# Designing a minibinder against a DUF1801 protein

A tryptophan sits in a loop at the edge of this site, close to several tyrosines and to strands bearing small, nonpolar side chains. The target is a DUF1801 domain-containing protein from Bacteroidota, and the binder is a 64-residue, three-helix miniprotein.

Target sequence: MAKKETNLTLGISEPEKVNEFMKNLKHPMKDSVEYIRSVILSTDKQIGEGIYWNAPTFYFTGKMKPFDPKEYKRYIVGFVFNKQDCIRMVFLQGASVTNRSEILEGDFKDGRKLAVFNSLEDVKAKEADLKKIIKELIKQME

Starting binder: FNGGNYSVDDPEFIDEIREFAKYLLERYSLRIARRVVRETLRRLIPDVTEDDINAVEIMTFPPN

The predicted pose of the binder on its target:
């Protein structure tokens, strides 16, 4: 039961692992995944990336107060690839977003929300809201 | 068509799996709890895919 610190918890970016994941990704909407990745990373200089829960995951790399690693306080958003005709993303703290963005959905008791993207055009239409949500989450982490 | 009992897309089902995972983690290691949940998903949803299971794990367990 030794607990190891992950780079997600430490706030250390692992772009090489995400690059390798993307190289091997077989999803029909891979170009949308790459576009979403670029949008997320461009939102703030202090966003890192890695592979967690078997998918690209994005997290805050800036300074934070000490926290329990089990709380995943750095976590911003992650991909889910269980649908072939859309891209789904999980915001574990999505209920804390106050802007009432229409792109967040789901009635989960633990406060997580989903965002669903049906095409590259849909990603572009939702890009501004995606950035706004991420900026709000980062502001809560600082 | 949605007369089935369980779907990985259903927030209520995910909430139930999360409570089950909490129960398991109070009694077992993370490795064992994850294995039990994966086996439970295969039993409850016979055609569940590995991508479906991965999606549940994001919503249920810490990474690794």
């Amino acid at each position: 039961m030794a607990k190891k610190e992950t780079n997600l918890t430490l706030g250390i970016s692992e772009p090489e692992k995400v690059n390798e994941f993307m190289k091997n990704l077989k999803h029909p909407m891979k170009d949308s995944v790459e576009y979403i990745r670029s949008v997320i990373l461009s939102t703030d200089k202090q966003i890192g990336e890695g592979i967690y829960w078997n998918a690209p995951t994005f997290y805050f790399t800036g300074k934070m107060k000490p926290f329990d690693p089990k709380e995943y306080k750095r976590y911003i958003v992650g991909f889910v690839f269980n649908k072939q005709d859309c891209i789904r993303m999980v915001f574990l703290q999505g209920a804390s977003v106050t802007n009432r963005s229409e792109i967040l959905e789901g009635d989960f008791k633990d406060g997580r929300k989903l965002a669903v993207f049906n095409s590259l055009e849909d990603v572009k239409a939702k890009e501004a809201d995606l950035k706004k949500i991420i900026k709000e989450l980062i502001k809560q982490m600082e | 068509f949605n007369g089935g009992n369980y779907s990985v897309d259903d927030p209520e089902f995910i909430d139930e799996i999360r409570e089950f995972a909490k129960y398991l983690l109070e009694r077992y290691s993370l490795r064992i709890a994850r294995r039990v949940v994966r086996e439970t998903l295969r039993r409850l949803i016979p055609d569940v895919t590995e991508d479906d299971i991965n999606a549940v794990e994001i919503m249920t367990f810490p990474p690794n």

All structures here are modeled, and every binding outcome is a prediction drawn from them, not a measurement. Swaps are always in the binder. Each variant is compared with the parent, the best design so far, and its swaps carry forward only if it becomes the new parent.

## The tail and the aromatic patch

P63->L replaces a tail proline that rests against target Y52, W53 and Y72. Versus the parent, this variant is probably the weaker binder. It has no reliable docked position. Leucine is still nonpolar, so the patch may depend on proline's compact ring or stiff backbone.

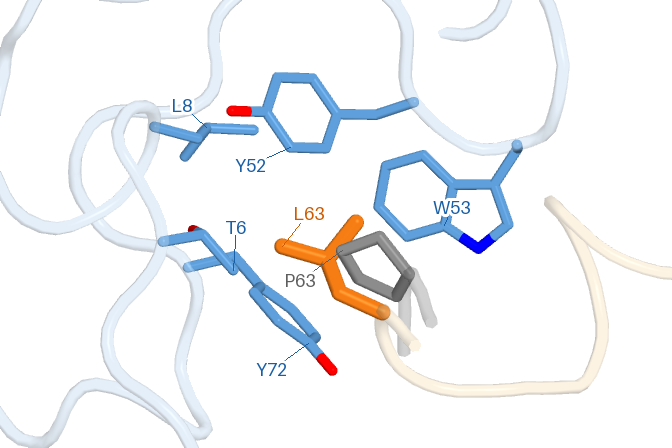
P63->L beside target Y52, W53 and Y72, with the old side chain gray, the new one orange and target residues blue. These views use one predicted model apiece and draw its polar contacts as dashes; the discussion ignores those that don't recur across predictions.

D9->Y + I14->F + P62->A alters an aspartate paired with target K83 and R88, an isoleucine against target F108, and a proline against target Y72. As a result, much predicted affinity is lost. The model settles on no clear binding mode. Lost salt bridges, crowding and a looser tail are all plausible causes.

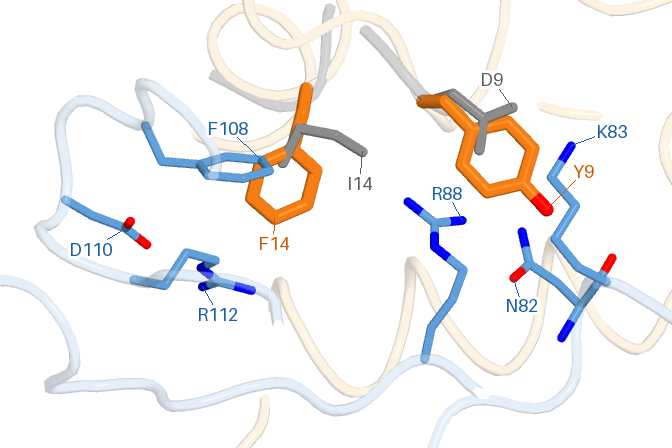
D9->Y and I14->F laid onto the parent's pose, near target K83, R88 and F108.

P63->S puts a small polar residue where proline meets target Y52, W53 and Y72. It is likely very detrimental to binding. Placement is again uncertain. Serine offers neither rigidity nor much nonpolar surface, which may explain why it fares worse than leucine.

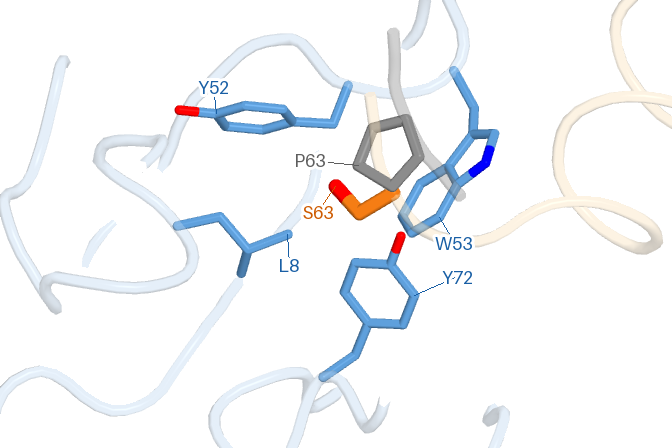
P63->S laid onto the parent's pose, near target Y52, W53 and Y72.

## Helix 3 and the adjoining tail

G3->E + D51->N + F61->G changes a glycine with no stable contact, an aspartate against target F81 and N82, and a phenylalanine whose backbone hydrogen-bonds to target W53. When these swaps enter the parent, predicted binding is greatly improved, and this variant becomes the parent.

Binder N51 keeps its packing and adds a hydrogen bond to the target F81 backbone, plausibly because an amide can donate where a carboxylate cannot. Binder G61 keeps its backbone bond, N64 now lies against target W53, and E3 makes no lasting contact. Glycine may let the tail settle, but no swap is isolated.

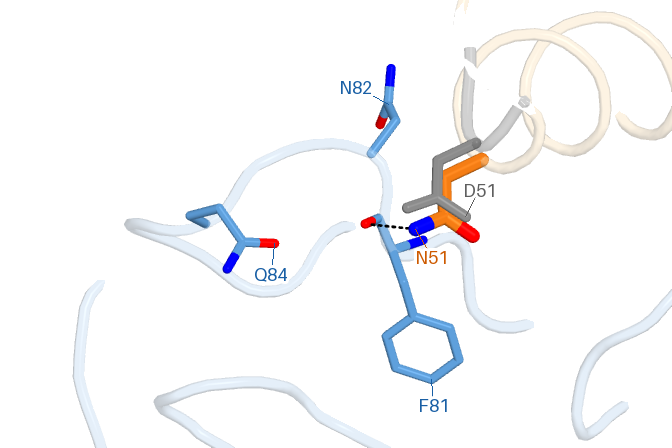
D51->N beside target F81, N82 and Q84.

I58->M changes a residue that nestles against target W53, G78 and V90 and makes a backbone hydrogen bond to target R112. With methionine present, the binder's hold is expected to loosen sharply. M58 additionally reaches target Y75 and V80, but the R112 bond disappears and binder P63 leaves target Y75. The longer chain may shift the binder's seating here.

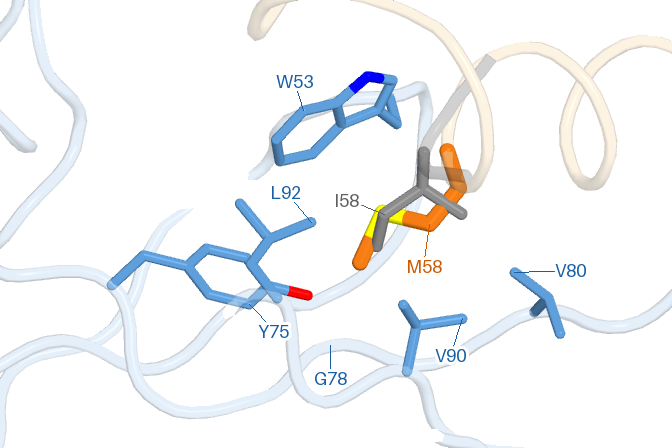
I58->M among target W53, Y75, G78, V80 and V90.

I58->W brings a large ring to the same isoleucine's place by target W53, G78 and V90. This variant is probably a far weaker binder than the parent. No dependable complex emerges, suggesting that a rigid indole is too bulky for the space.

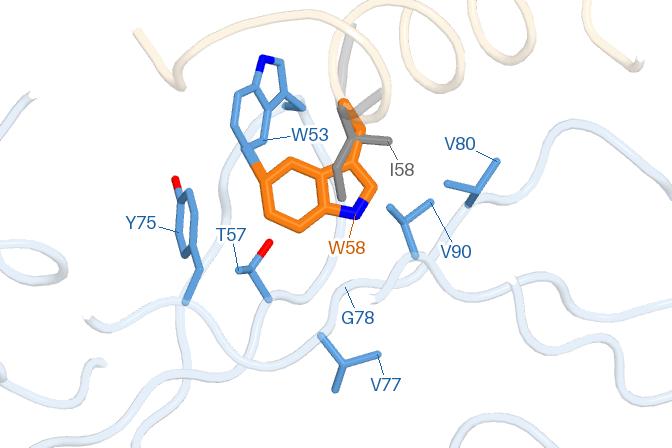
I58->W with target W53, Y75, G78, V80 and V90.

N64->W replaces the terminal asparagine, which leans on target W53 and hydrogen-bonds to its backbone. Predicted affinity falls steeply as a result. The new ring only grazes W53, and binder N51, A55 and E57 lose contacts with target F81, V80 and W53, respectively. A bulky terminus seems to disturb helix 3 as well.

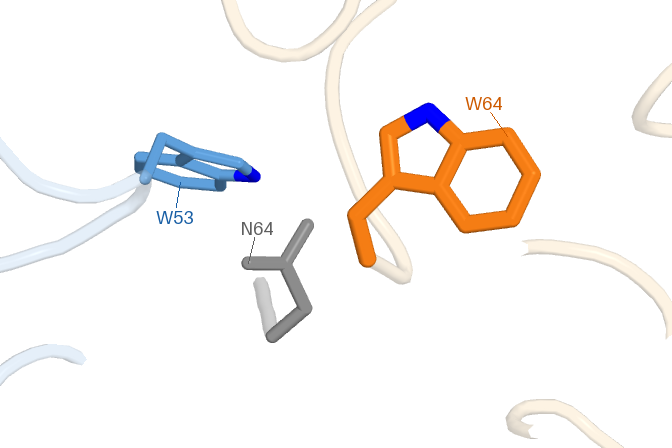
N64->W near target W53, with the parent laid onto the variant's pose.

## The helices against the strands and charged loop

R18->K changes a helix 1 arginine that forms a salt bridge with target D110 and lies near the like-charged target R112. The swap is likely detrimental to binding. Lysine keeps these interactions, while binder N64 loses its packing on target W53. Arginine's broader charged group may fit better, though the local contacts do not explain the drop.

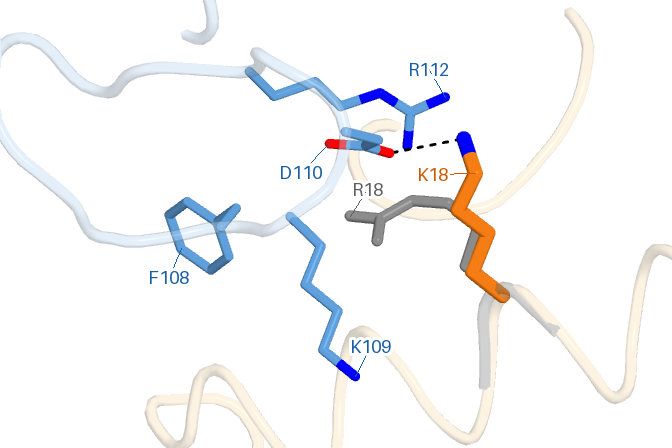
R18->K beside target F108, K109, D110 and R112.

A55->Y enlarges a helix 3 alanine that touches target V80 and N82. With it introduced, modeled binding is improved, and this variant becomes the parent. Y55 keeps both contacts and also packs against and hydrogen-bonds to target R88. Tyrosine seems suited to this boundary, with a ring for the nonpolar surface and a hydroxyl for the charged rim.

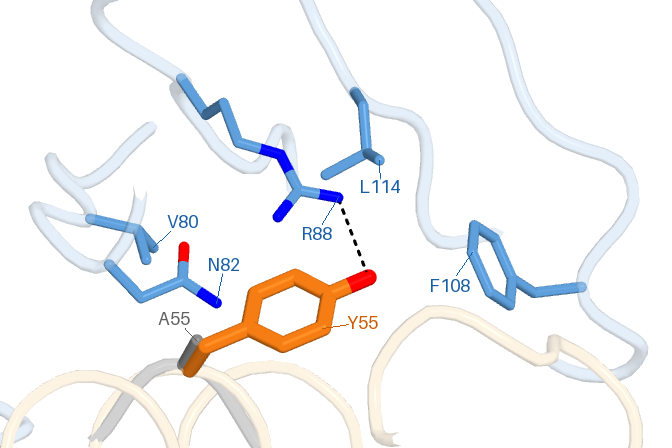
A55->Y among target V80, N82, R88, F108 and L114.

R18->N + D52->L + I58->Q replaces the partner of target D110, an aspartate hydrogen-bonded to target N82, and the isoleucine on target W53, G78 and V90. With all three present, the predicted hold loosens greatly. The binder finds no convincing position. Each swap removes complementary chemistry, whether charge, hydrogen bonding or nonpolar packing, so any could contribute.

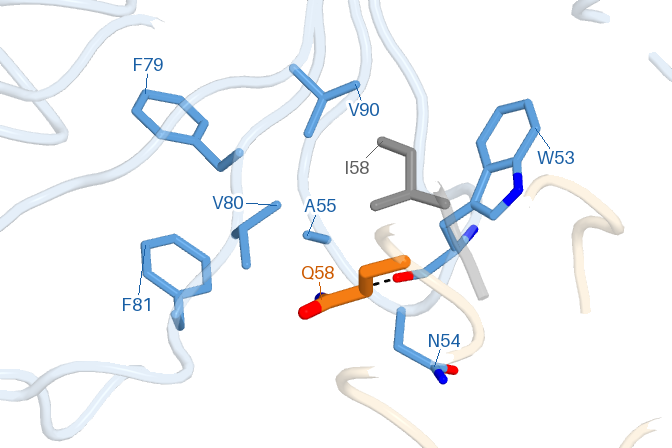
I58->Q with target W53, F79, V80 and V90.

R18->L + E57->A + G61->P alters the salt bridge to target D110, a glutamate whose backbone bonds to target W53, and a glycine whose backbone bonds to target W53 and R112. The variant is probably a much weaker binder than the parent.

Binder A57 keeps its bond, but L18 and P61 only brush the target. Binder I58 trades its backbone bond from target R112 to W53, and binder Y55 and M59 stop packing on target R88 and V90, respectively. Leucine cannot pair with an acid and proline has no backbone NH, so either may drive this rearrangement.

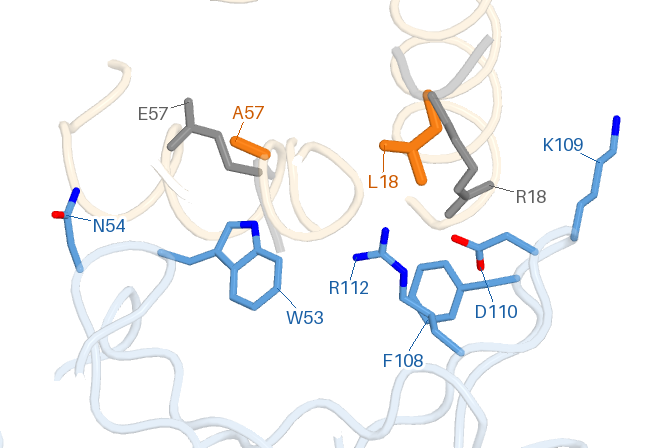
R18->L and E57->A, with target W53, N54, D110 and R112.

E57->M changes only the glutamate whose backbone bonds to target W53. Predicted affinity is neither gained nor lost to any clear degree, and the parent stays. The bond persists, suggesting that this position works mainly through its backbone.

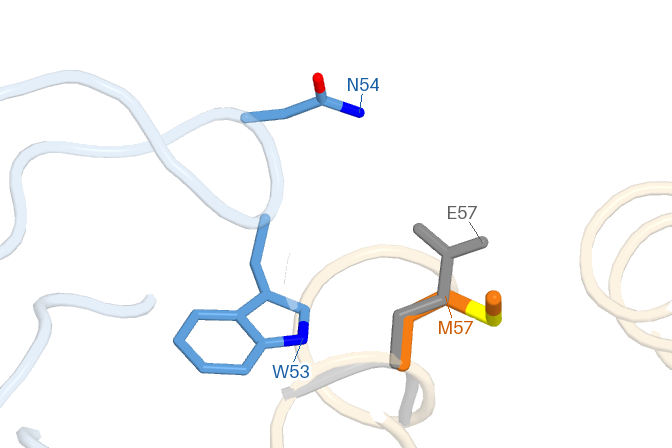
E57->M beside target W53 and N54.

## Helix 1, the center and the periphery

G4->E + P11->E + I58->M changes a glycine without a stable contact, a proline on target F108, and the isoleucine on target W53, G78 and V90. The combination is likely beneficial for binding, and it becomes the parent.

Binder E11 spreads across target G106, D107 and F108 and hydrogen-bonds to the D107 backbone despite their like charges. E4 has no lasting partner. M58 adds target V80 and this time retains the backbone bond to target R112. Methionine fared badly alone in an earlier parent, so either its new surroundings, including binder Y55, accommodate it or the other swaps outweigh its cost.

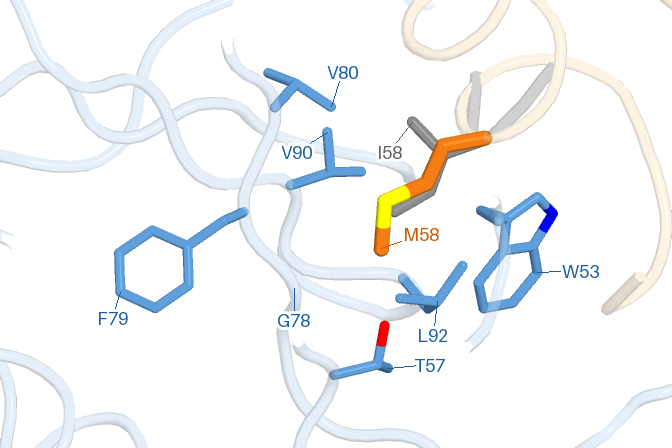
I58->M among target W53, G78, V80 and V90.

E11->H replaces the glutamate lying along target G106, D107 and F108. On its introduction, predicted binding is essentially unchanged, and the parent stays. H11 hydrogen-bonds to D107 and still touches F108, while binder D9 loses its salt bridge to target R88. Relief from charge repulsion may offset the lost contacts.

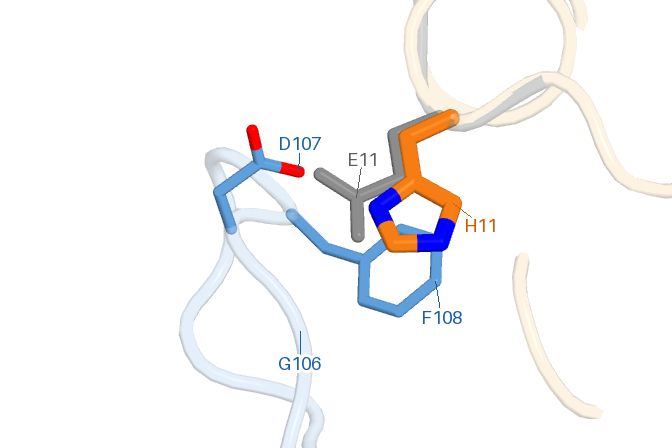
E11->H beside target G106, D107 and F108.

Y6->F + V56->L + E57->M changes two residues with no persistent target contact and the glutamate backbone-bonded to target W53. With these present, the hold is expected to loosen. That bond survives, but binder N64 moves from target W53 to Y52. Since E57->M alone was neutral earlier, the other swaps are the likelier cause, perhaps through the binder's own packing.

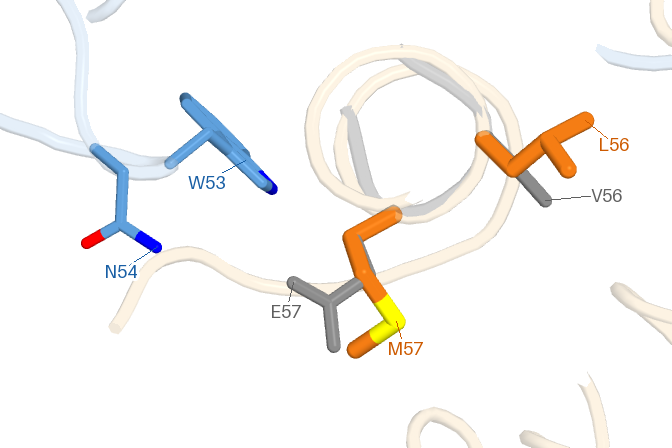
E57->M and V56->L near target W53 and N54.

P63->H replaces the proline now touching target Y52, W53, Y72 and Y75. This variant is probably a weaker binder than the parent. Histidine makes no stable contact, binder N54 parts from target N54, and binder E57 loses its bond to target W53. New packing of binder M58 on target Y75 and binder M59 on target L114 apparently cannot compensate. An aromatic ring seems a poor substitute for proline's shape.

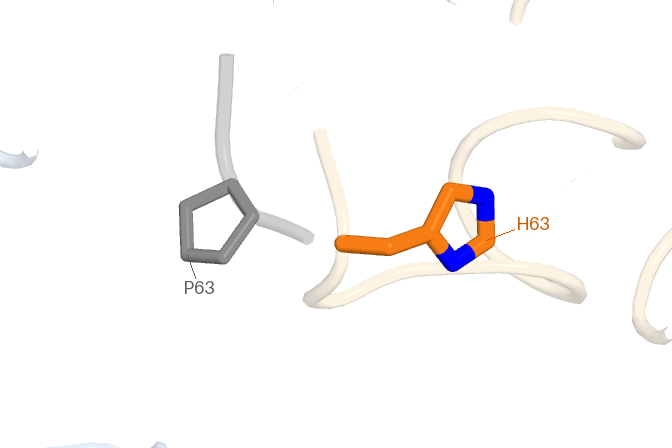
P63->H, with the parent laid onto the variant's pose and no target residue near enough to draw.

N2->E + I17->M + R35->E changes three residues that have no regular contact with the target. Predicted affinity is lost as a result. The new residues also stay clear, while binder Y55, M58 and M59 gain interactions with target R88, Y75 and L114, respectively. The contacts do not explain this outcome.

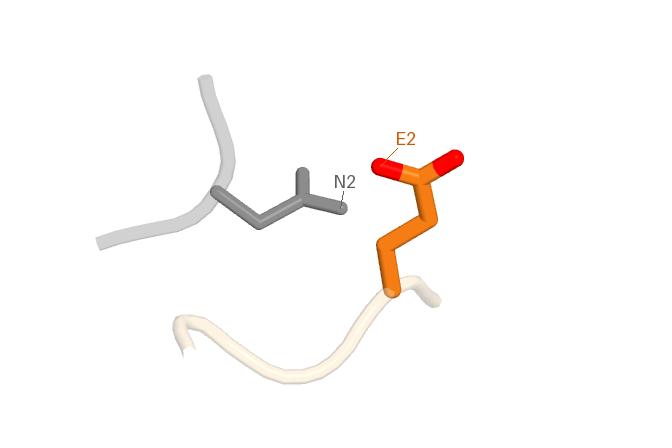
N2->E, with the parent laid onto the variant's pose and no target residue near enough to draw.

## What this target wants

The best design carries G3->E + G4->E + P11->E + D51->N + A55->Y + I58->M + F61->G. It is predicted to bind far better than the start, with a confidently modeled interface.

Final binder: FNEENYSVDDEEFIDEIREFAKYLLERYSLRIARRVVRETLRRLIPDVTENDINYVEMMTGPPN

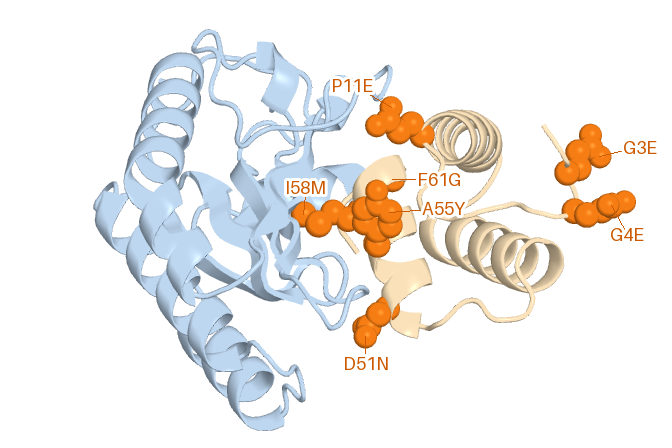
The final complex, with the target pale blue, the binder pale orange and side chains that differ from the start as orange spheres.

The predictions favor a tail fitted closely around target W53: proline at binder position 63, asparagine rather than a bulky ring at 64, and backbone hydrogen bonds from 57, 61 and 62. Glycine at 61 belongs to a successful combination, while 57 accepts glutamate or methionine.

On the strands, they favor nonpolar, nonaromatic side chains at binder 58 and 59, covering target V90 and its neighbors. The choice of isoleucine or methionine at 58 may depend on context. Tyrosine at 55, reaching from target V80 to R88, is the one individually demonstrated gain in predicted binding. Beside it, binder N51 and D52 supply hydrogen bonds to target F81 and N82.

At the rim, the favored design pairs binder D9 with target K83 and R88, rests I14 on target F108, and keeps arginine at 18 opposite target D110. Binder position 11 accepts glutamate or histidine, each hydrogen-bonding to target D107.

The predictions argue against replacing binder P63 or R18, putting tryptophan at 58 or 64, and assuming that swaps away from the interface are harmless.